Student: The target is a DUF2703 domain-containing protein from Thermovirga.

Target sequence: MNKIIIRHYSATAPRCQPVDQTIDTLQKVVSEMNPKLENIGFNLELELIRDDKCKVEDINKVTLSCQEMDFEETPLEEIIGVPVDMELCPCQEGSGECRALVVEGKAFQSLPPGLILDGILRVAFSALEQLGGGCGHSCDGCHGCGG

Starting antibody Fv, numbered sequentially along each chain: VH: QVQLQQSDAELVKPGASVKISCKASGYRLPLLSLHWAKQKPEQGLEWIGYINLGSGNTKYNEKFKGKATLTADKSSSTAYMQLNSLTSEDSAVYFCKRRAFHHWGQGTTLTVSS VL: DIQMTQSPASLSVSVGETVTITCRASENIGFLLAWYQQKQGKSPQLLVYAADFLADGVPSRFSGSGSGTQYSLKINSLQSEDFGSYYCQHESARTITFGGGTRLEIK

Here is the predicted structure of the unmutated complex.
């Protein structure tokens, strides 16, 4: 069973609406997708990373990784190929800027389920293609692949 | 945002070969498999095969083995499809696409005419 | 390989009607089915993926359903911009298979 780890980063407090909405969406997507992905050899694990020293530009950041496929932790925006802006957001008073992923001219501070699913499916399908054509299948014993 | 850009339309003679390109931007190469599909005028879509830009791994629809050859250039994030021994039956629009994604390439029209 | 049988091949309907398009797979394909809309002269556009997830920006009048070998795309309260061709698509680790398509025309 290949494990796709989804990490969400934020500070421990205070609360910020786009962050809370993104966490809720991640939890829902993981719950709904896990039964489906298990049918093709994957499961999702959501990790909520809380750090009081989290930089403002990293608050609400989502990354994916898959150790079994040697896929190092990569931001969602890099996986799907979209830019990140910092925009005003409804947080506690003070400097209230939040990450926004920009897709076709529209900014998303709260990540919609479609972007999260896009990232998950890109990782899962790429991994399935590698397993189907990987070294272990193309080279008996793999000790001969060195030559 | 343009994510997949295909090469321009081609007009070629029967018996020739042609090479169509699909350039990807903003993607993680190990995750990126580019699939190719054929669509004749007013007809459905046929899957040709894929190539993973990171690994170079390929898979072909049996119907297109010997007709199509898929290659990639990692340094330019570009996939190529070469079509051999062209006949009028190869006249079609050819699309590149990513799996489970919103976008296809814009299509490359191939016309095989004597 | 897996065969995808899409029906109907064409429909002639009026604006405001509800349409259902079906795809049947020759074997269980799980959730690995997508629906595309294609306008004449354009690339296909994703409507639904993973059988029942609506793609971002697609109107809520579209919905996908199904599991196993039977899948449907439903369009409620058809609009003039919904006319065109529709395709189902199965994706596996090794292959992609398209249904034969459904042409949706104004009555």
């Amino acid at each position: 069973m290949n494990k796709i780890i989804i990490r969400h980063y934020s500070a421990t407090a205070p609360r910020c609406q786009p962050v809370d909405q993104t966490i809720d969406t991640l939890q829902k997507v993981v719950s709904e997708m896990n039964p489906k992905l298990e049918n093709i050899g994957f499961n999702l694990e959501l990790e909520l990373i809380r750090d009081d020293k989290c930089k403002v530009e990293d608050i609400n950041k989502v990354t994916l990784s898959c150790q079994e496929m040697d896929f190092e932790e990569t931001p969602l925006e890099e996986i799907i190929g979209v830019p990140v802006d910092m925009e005003l957001c409804p947080c506690q008073e003070g400097s209230g800027e939040c990450r926004a992923l920009v897709v076709e001219g529209k900014a998303f501070q709260s990540l919609p389920p479609g972007l999260i699913l896009d990232g998950i499916l890109r990782v899962a399908f790429s991994a399935l293609e590698q397993l189907g054509g990987g070294c272990g299948h193309s080279c008996d014993g793999c000790h001969g692949c060195g030559g | 945002q343009v994510q997949l850009q295909q090469s321009d339309a081609e007009l070629v003679k029967p018996g020739a070969s042609v090479k169509i390109s699909c350039k990807a931007s903003g993607y993680r190469l190990p995750l990126l498999s580019l699939h190719w599909a054929k669509q004749k005028p007013e007809q459905g879509l046929e899957w040709i095969g894929y190539i993973n830009l990171g690994s170079g791994n390929t898979k072909y629809n049996e119907k297109f083995k010997g007709k199509a050859t898929l290659t990639a250039d990692k340094s330019s994030s570009t996939a190529y499809m070469q079509l051999n021994s062209l006949t009028s039956e190869d006249s079609a629009v050819y699309f590149c696409k990513r799996r489970a994604f919103h976008h296809w390439g814009q299509g490359t029209t191939l016309t095989v005419s004597s | 390989d897996i065969q995808m049988t899409q029906s109907p091949a064409s429909l002639s309907v009026s604006v405001g009607e509800t349409v259902t398009i079906t795809c049947r797979a020759s074997e269980n394909i799980g959730f690995l089915l997508a629906w595309y809309q294609q306008k004449q002269g354009k690339s296909p556009q994703l409507l639904v993926y993973a059988a029942d997830f609506l793609a971002d920006g697609v109107p809520s009048r579209f919905s996908g359903s199904g599991s196993g070998t039977q899948y449907s795309l439903k369009i409620n309260s058809l609009q003039s911009e919904d006319f065109g061709s529709y395709y189902c698509q199965h994706e596996s680790a090794r292959t992609i298979t398209f249904g034969g398509g459904t042409r949706l025309e104004i009555k």

Every structure and binding effect here comes from computation, not experiment.

How would VH Asn52Lys change predicted engagement? This CDR-H2 asparagine grazes the target's Ser126 and Glu129.

Tutor: It weakens predicted engagement greatly, leaving no reliable pose. Lysine could complement glutamate, but may be too long here.

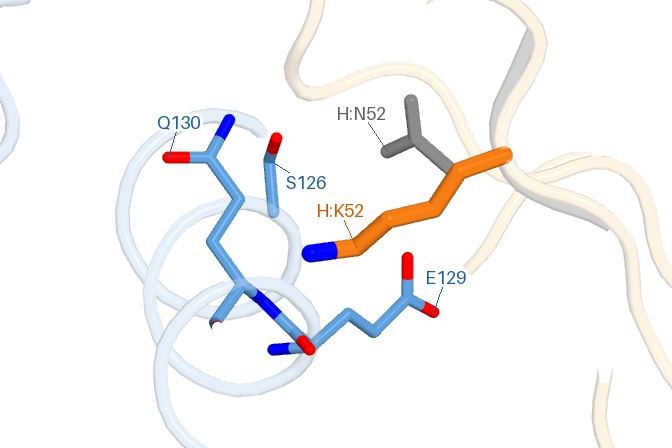
VH Asn52Lys near target Ser126, Glu129 and Gln130, with the old side chain gray, the new one orange and target residues blue. Each close-up shows one of several predicted models, with close polar atoms joined by dashes; some don't hold up in repeat predictions, and the text doesn't count them.

Student: Do VL Ala50Leu, Asp52Ser and Asp56Asn impair binding? In CDR-L2, Ala50's backbone hydrogen-bonds to target Lys36, Asp52 salt-bridges that lysine, and Asp56 brushes target Pro112, Gly114 and Leu115.

Tutor: Yes, predicted binding is impaired, and the pose is uncertain. Losing the salt bridge may matter, though no substitution is isolated.

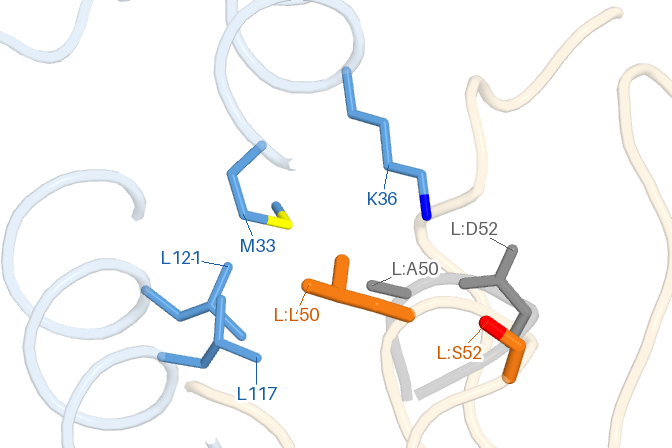
VL Ala50Leu and Asp52Ser with target Met33, Lys36, Leu117 and Leu121.

Student: Tell me plainly whether VH Tyr27Gly and Phe101Gly with VL Glu91Thr help or harm. Tyr27 has no steady contact, Phe101 rests against target Asp118, and Glu91 against target Phe125.

Tutor: They harm predicted binding badly, and no convincing complex emerges. Two new glycines may loosen the loops while removing packing surface.

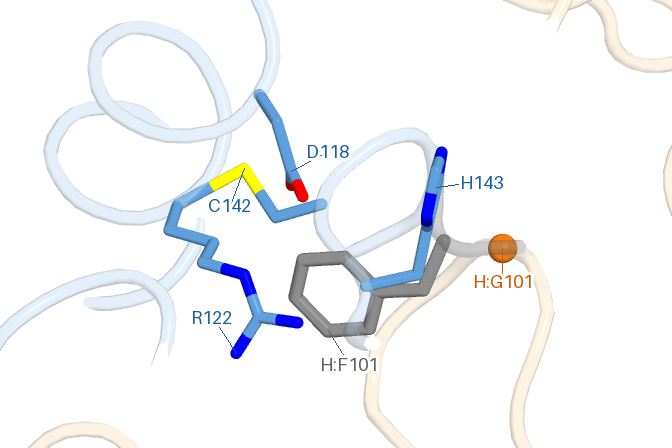
VH Phe101Gly with target Asp118 and Arg122.

Student: Should I prioritize VH Arg28Leu? This CDR-H1 arginine only skims target Glu78.

Tutor: No particular reason; predicted binding is about unchanged. Leucine packs against Glu78, while target Glu129 trades its hydrogen bond with VH His35 for bonds with VH Tyr50 and Asn52. Arginine's charge seems dispensable.

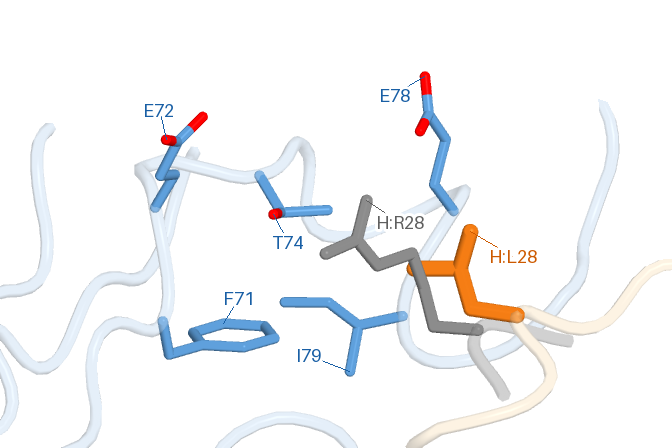
VH Arg28Leu with target Phe71, Thr74, Glu78 and Ile79.

Student: Are VH Pro30Ile and VL Phe31Ile expected to enhance or reduce affinity? Pro30 has no steady contact; Phe31 lies against target Met33, Lys36, Leu37 and Leu121.

Tutor: Expected to do neither. VH Ile30 reaches target Gln130, while the smaller VL Ile31 keeps only Met33 and Lys36. Gain and loss may cancel.

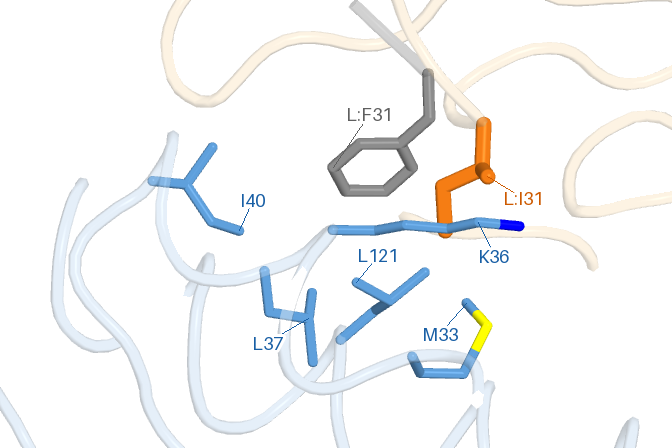
VL Phe31Ile with target Met33, Lys36, Leu37 and Leu121.

Student: How would VH Tyr27Glu and Ser33Arg change engagement? Tyr27 has no regular partner, and Ser33 hydrogen-bonds to target Glu129.

Tutor: Predicted engagement weakens sharply, with no dependable pose. Arginine may overfill serine's space, though Glu27 could also contribute.

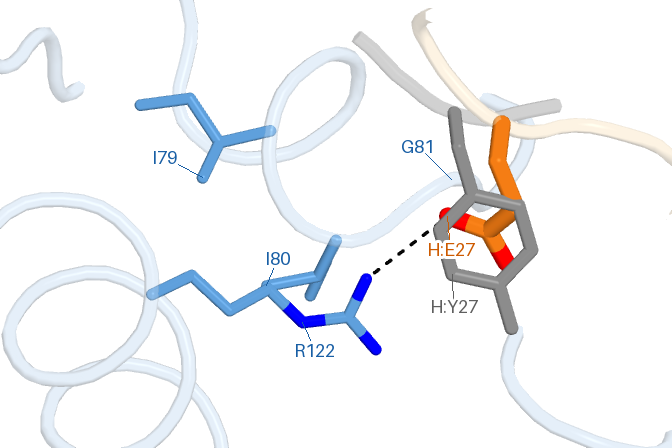
VH Tyr27Glu with target Ile79, Ile80, Gly81 and Arg122.

Student: Do VH Leu31Ile and Ala100Lys impair binding? Leu31 nestles against target Phe71, Val123 and Ser126, and Ala100, in CDR-H3, against target Leu121.

Tutor: Yes, severely in the prediction, which finds no settled placement. Lysine puts charge beside a hydrophobic residue, and isoleucine branches closer to the backbone; either could spoil the fit.

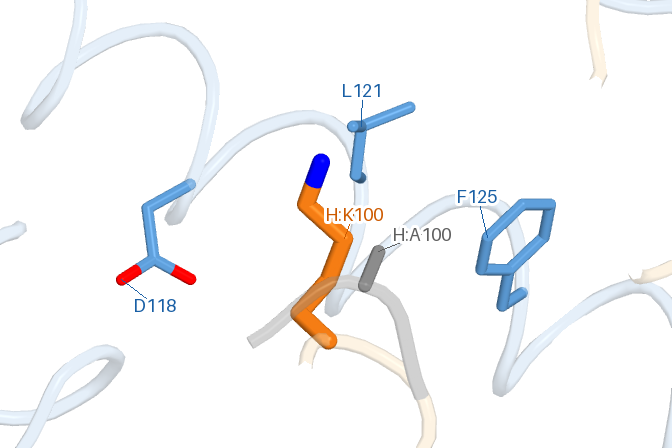
VH Ala100Lys with target Asp118, Leu121 and Phe125.

Student: Does VH Ser33Tyr alone help or harm? It replaces the serine bonded to target Glu129.

Tutor: It harms predicted binding and leaves the pose unresolved. Tyrosine retains a hydroxyl, so bulk is the likelier problem, as it may be with arginine.

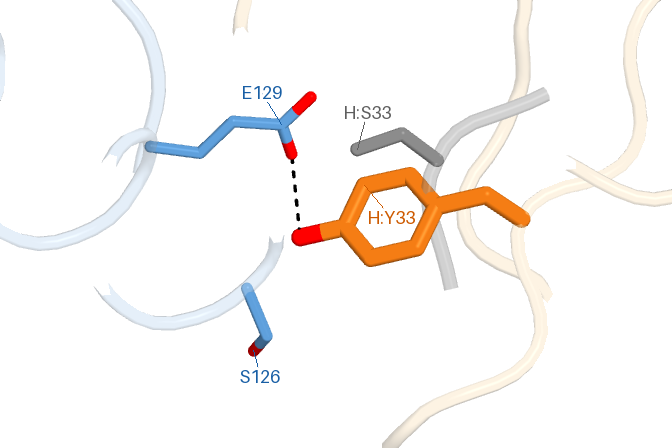
VH Ser33Tyr with target Ser126 and Glu129.

Student: Should I prioritize VH Arg99Gln? This CDR-H3 arginine packs against target Phe125 and salt-bridges target Glu129.

Tutor: Yes, predicted binding rises greatly, and this mutant becomes the parent sequence. Gln99 keeps Phe125, and its backbone hydrogen-bonds to target Arg122. Glu129 loses the salt bridge and switches hydrogen bonds from VH Ser33 and His35 to VH Tyr50 and Asn52. Removing positive charge near Arg122, which already faces VH Arg98, may outweigh the lost bridge.

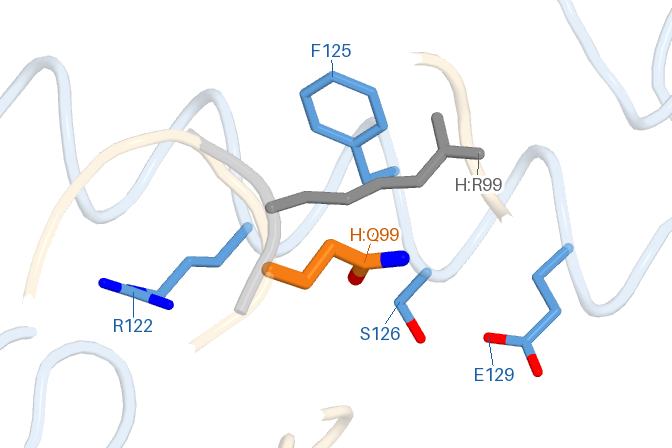
VH Arg99Gln with target Arg122, Phe125, Ser126 and Glu129.

Student: Are VH Arg28Phe and His102Phe expected to enhance or reduce affinity? Arg28 grazes target Glu78, and His102 leans on target Asp118.

Tutor: Expected to enhance it, and both enter the parent sequence. In a shifted pose, Phe28 packs against target Phe71, Thr74, Glu78 and Ile79, and its backbone bonds to target Arg122. Phe102 stays on Asp118, which gains a salt bridge from VH Arg98. Phe28 may cover that partly hydrophobic patch better than arginine or leucine, but the pair shares the credit.

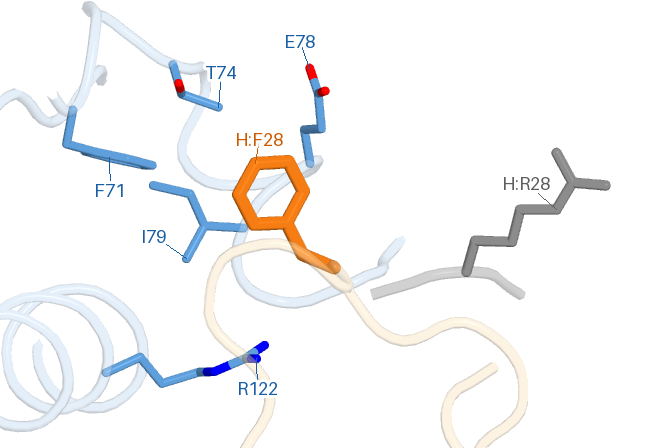
VH Arg28Phe with target Phe71, Thr74, Glu78, Ile79 and Arg122.

Student: How would VH Pro30Thr and Gly54Asn change engagement? Neither original residue touches the target consistently.

Tutor: Predicted engagement stays about the same, so the parent sequence stands. Thr30 brushes target Phe71 and Thr74, and Asn54 finds no partner. As the pose shifts, VL Phe31 gains packing and VH Phe28 loses some, perhaps an even trade.

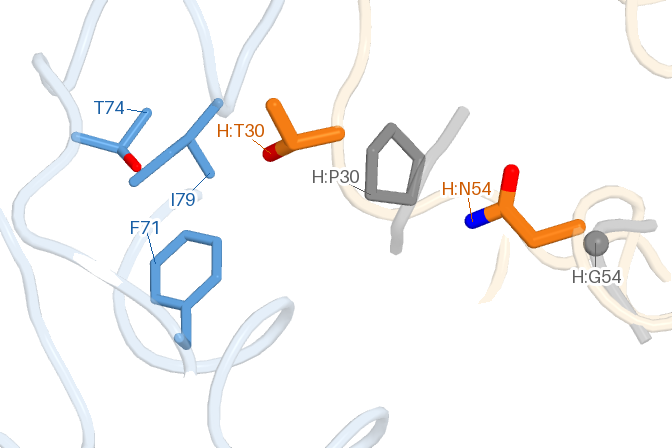
VH Pro30Thr and Gly54Asn with target Phe71, Thr74 and Ile79.

Student: Do VH Tyr27Asn and Pro30Thr with VL Leu33Phe impair binding? Tyr27 now skims target Arg122; the others have no steady contact.

Tutor: No, predicted binding improves, and all three join the parent sequence. Thr30's backbone hydrogen-bonds to target Ser126, while Asn27 and Phe33 make no lasting contact. The pose moves, and framework VH Gln3 bonds to target Arg122 and the Ile80 backbone. Since Thr30 brought no gain alongside Asn54, the benefit may depend on indirect reshaping by the other two.

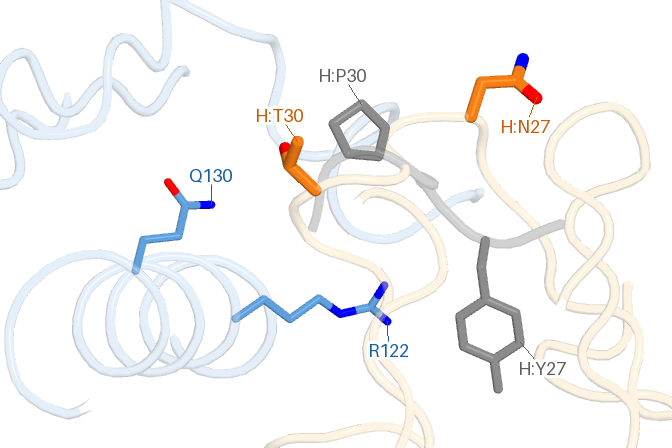
VH Pro30Thr and Tyr27Asn with target Arg122 and Gln130.

Student: Do VH Ala100Gly and Phe102His with VL Phe33Leu help or harm? Ala100 touches target Leu121 and Phe125, Phe102 now covers target Gly114, Leu117, Asp118 and Leu121, and Phe33 has no target partner.

Tutor: They harm predicted binding greatly. The pose shifts, Gly100 loses contact, His102 only grazes target Asp118 and Arg122, and Leu33 remains uninvolved. The more polar histidine probably suits the leucine-rich surface poorly.

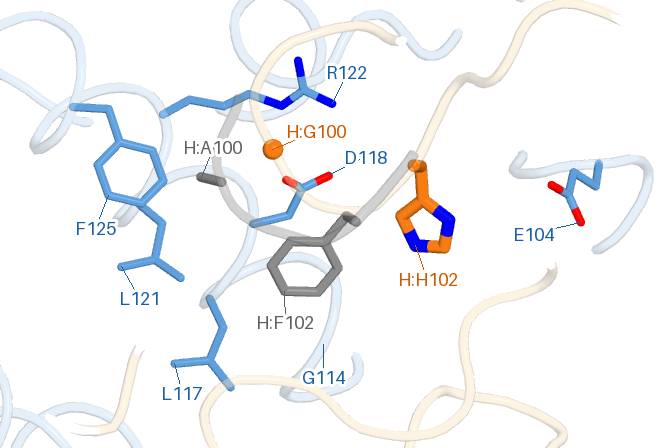
VH Phe102His and Ala100Gly with target Gly114, Leu117, Asp118, Leu121 and Phe125.

Student: Should I prioritize VH Ala100Gly alone, removing the methyl against target Leu121 and Phe125?

Tutor: No particular reason; predicted binding barely changes, so alanine stays. Glycine just brushes Phe125. The methyl seems expendable, which points to His102, Leu33 or the combination for the previous loss.

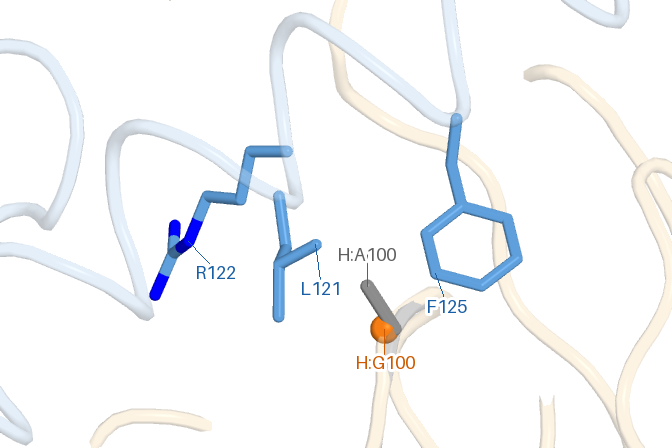
VH Ala100Gly with target Leu121, Arg122 and Phe125.

Student: What is expected of VH Gln99Val and His103Asn with VL Ala93Lys? Gln99 touches target Phe125, His103 hydrogen-bonds to target Asp118 and Arg122, and Ala93 rests on target Leu128 and Glu129.

Tutor: They are expected to reduce affinity greatly. Val99 keeps Phe125, Asn103 bonds only to Arg122, and Lys93 moves to target Asp140. In the altered pose, Glu129 loses its bonds to VH Ser33 and Asn52. That thinner polar network may explain the drop, though no single substitution can be blamed.

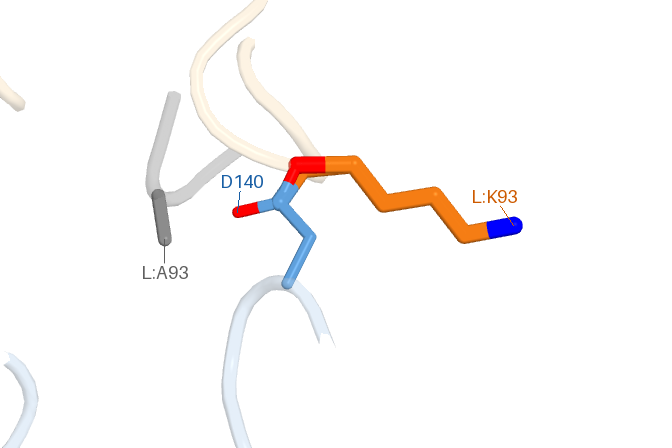
VL Ala93Lys with target Asp140.

Student: How would VH Leu31Val and Phe101Gly with VL Ala50Ile change engagement? Leu31 packs against target Phe71, Ile79 and Val123, Phe101 against target Leu121 and Phe125, and Ala50 skims target Met33 and Lys36.

Tutor: Predicted engagement weakens greatly. Ile50 packs against target Met33, Lys36 and Leu117, but Val31 only grazes target Phe71 and Ser126, and Gly101 loses contact. The pose changes, and VH Phe102 loses packing too. The shrunken VH side chains probably cost more than Ile50 adds.

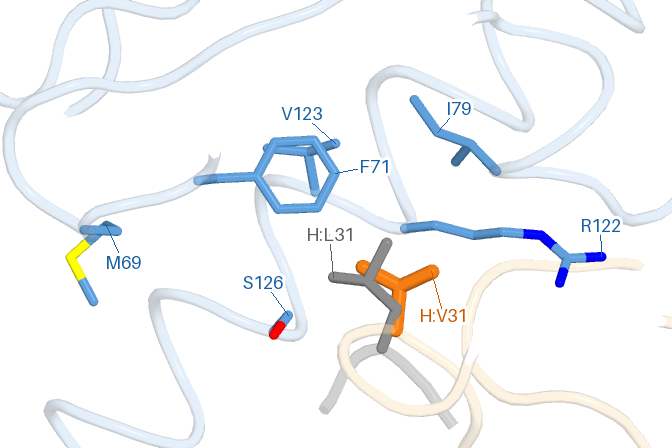
VH Leu31Val with target Phe71, Ile79, Val123 and Ser126.

Student: Which design comes out best overall?

Tutor: The current parent sequence, carrying VH Tyr27Asn, Arg28Phe, Pro30Thr, Arg99Gln and His102Phe with VL Leu33Phe. It is predicted to bind far better than the start, with a confidently modelled interface.

Final sequence: VH: QVQLQQSDAELVKPGASVKISCKASGNFLTLLSLHWAKQKPEQGLEWIGYINLGSGNTKYNEKFKGKATLTADKSSSTAYMQLNSLTSEDSAVYFCKRQAFFHWGQGTTLTVSS VL: DIQMTQSPASLSVSVGETVTITCRASENIGFLFAWYQQKQGKSPQLLVYAADFLADGVPSRFSGSGSGTQYSLKINSLQSEDFGSYYCQHESARTITFGGGTRLEIK

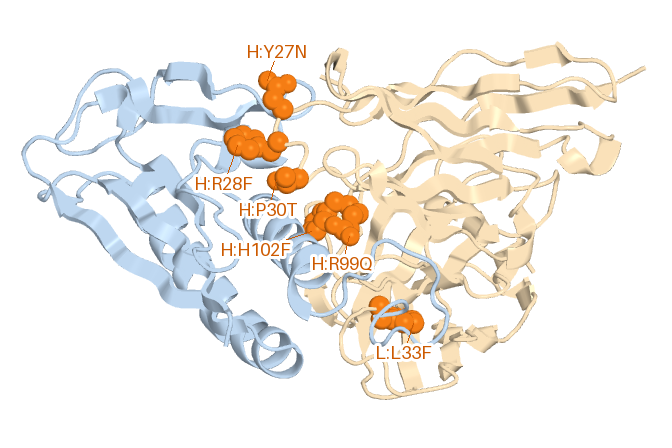
The final complex, with the target pale blue, the binder pale orange and side chains that differ from the start as orange spheres.

Student: What does this target want from a binder?

Tutor: The predictions favor hydrophobic cover for its Leu117, Leu121 and Phe125, notably from aromatic VH Phe101 and Phe102, with a small residue at VH 100. VH Phe28 and Leu31 cover the patch around target Phe71.

Polar partners surround that core. Target Glu129 takes hydrogen bonds from neutral VH Ser33, Tyr50 and Asn52; target Asp118 and Arg122 pair with VH His103; and target Lys36 meets acidic VL Asp52. The clearest single gain comes from glutamine replacing arginine at VH 99.

The predictions disfavor bulk at VH 33 and lysine at VH 52, even with a glutamate nearby. On weaker evidence from combined substitutions, they also argue against changing VH Leu31, stripping the rings from VH 101 or making VH 102 polar, placing lysine at VH 100, and removing the charge at VL 52.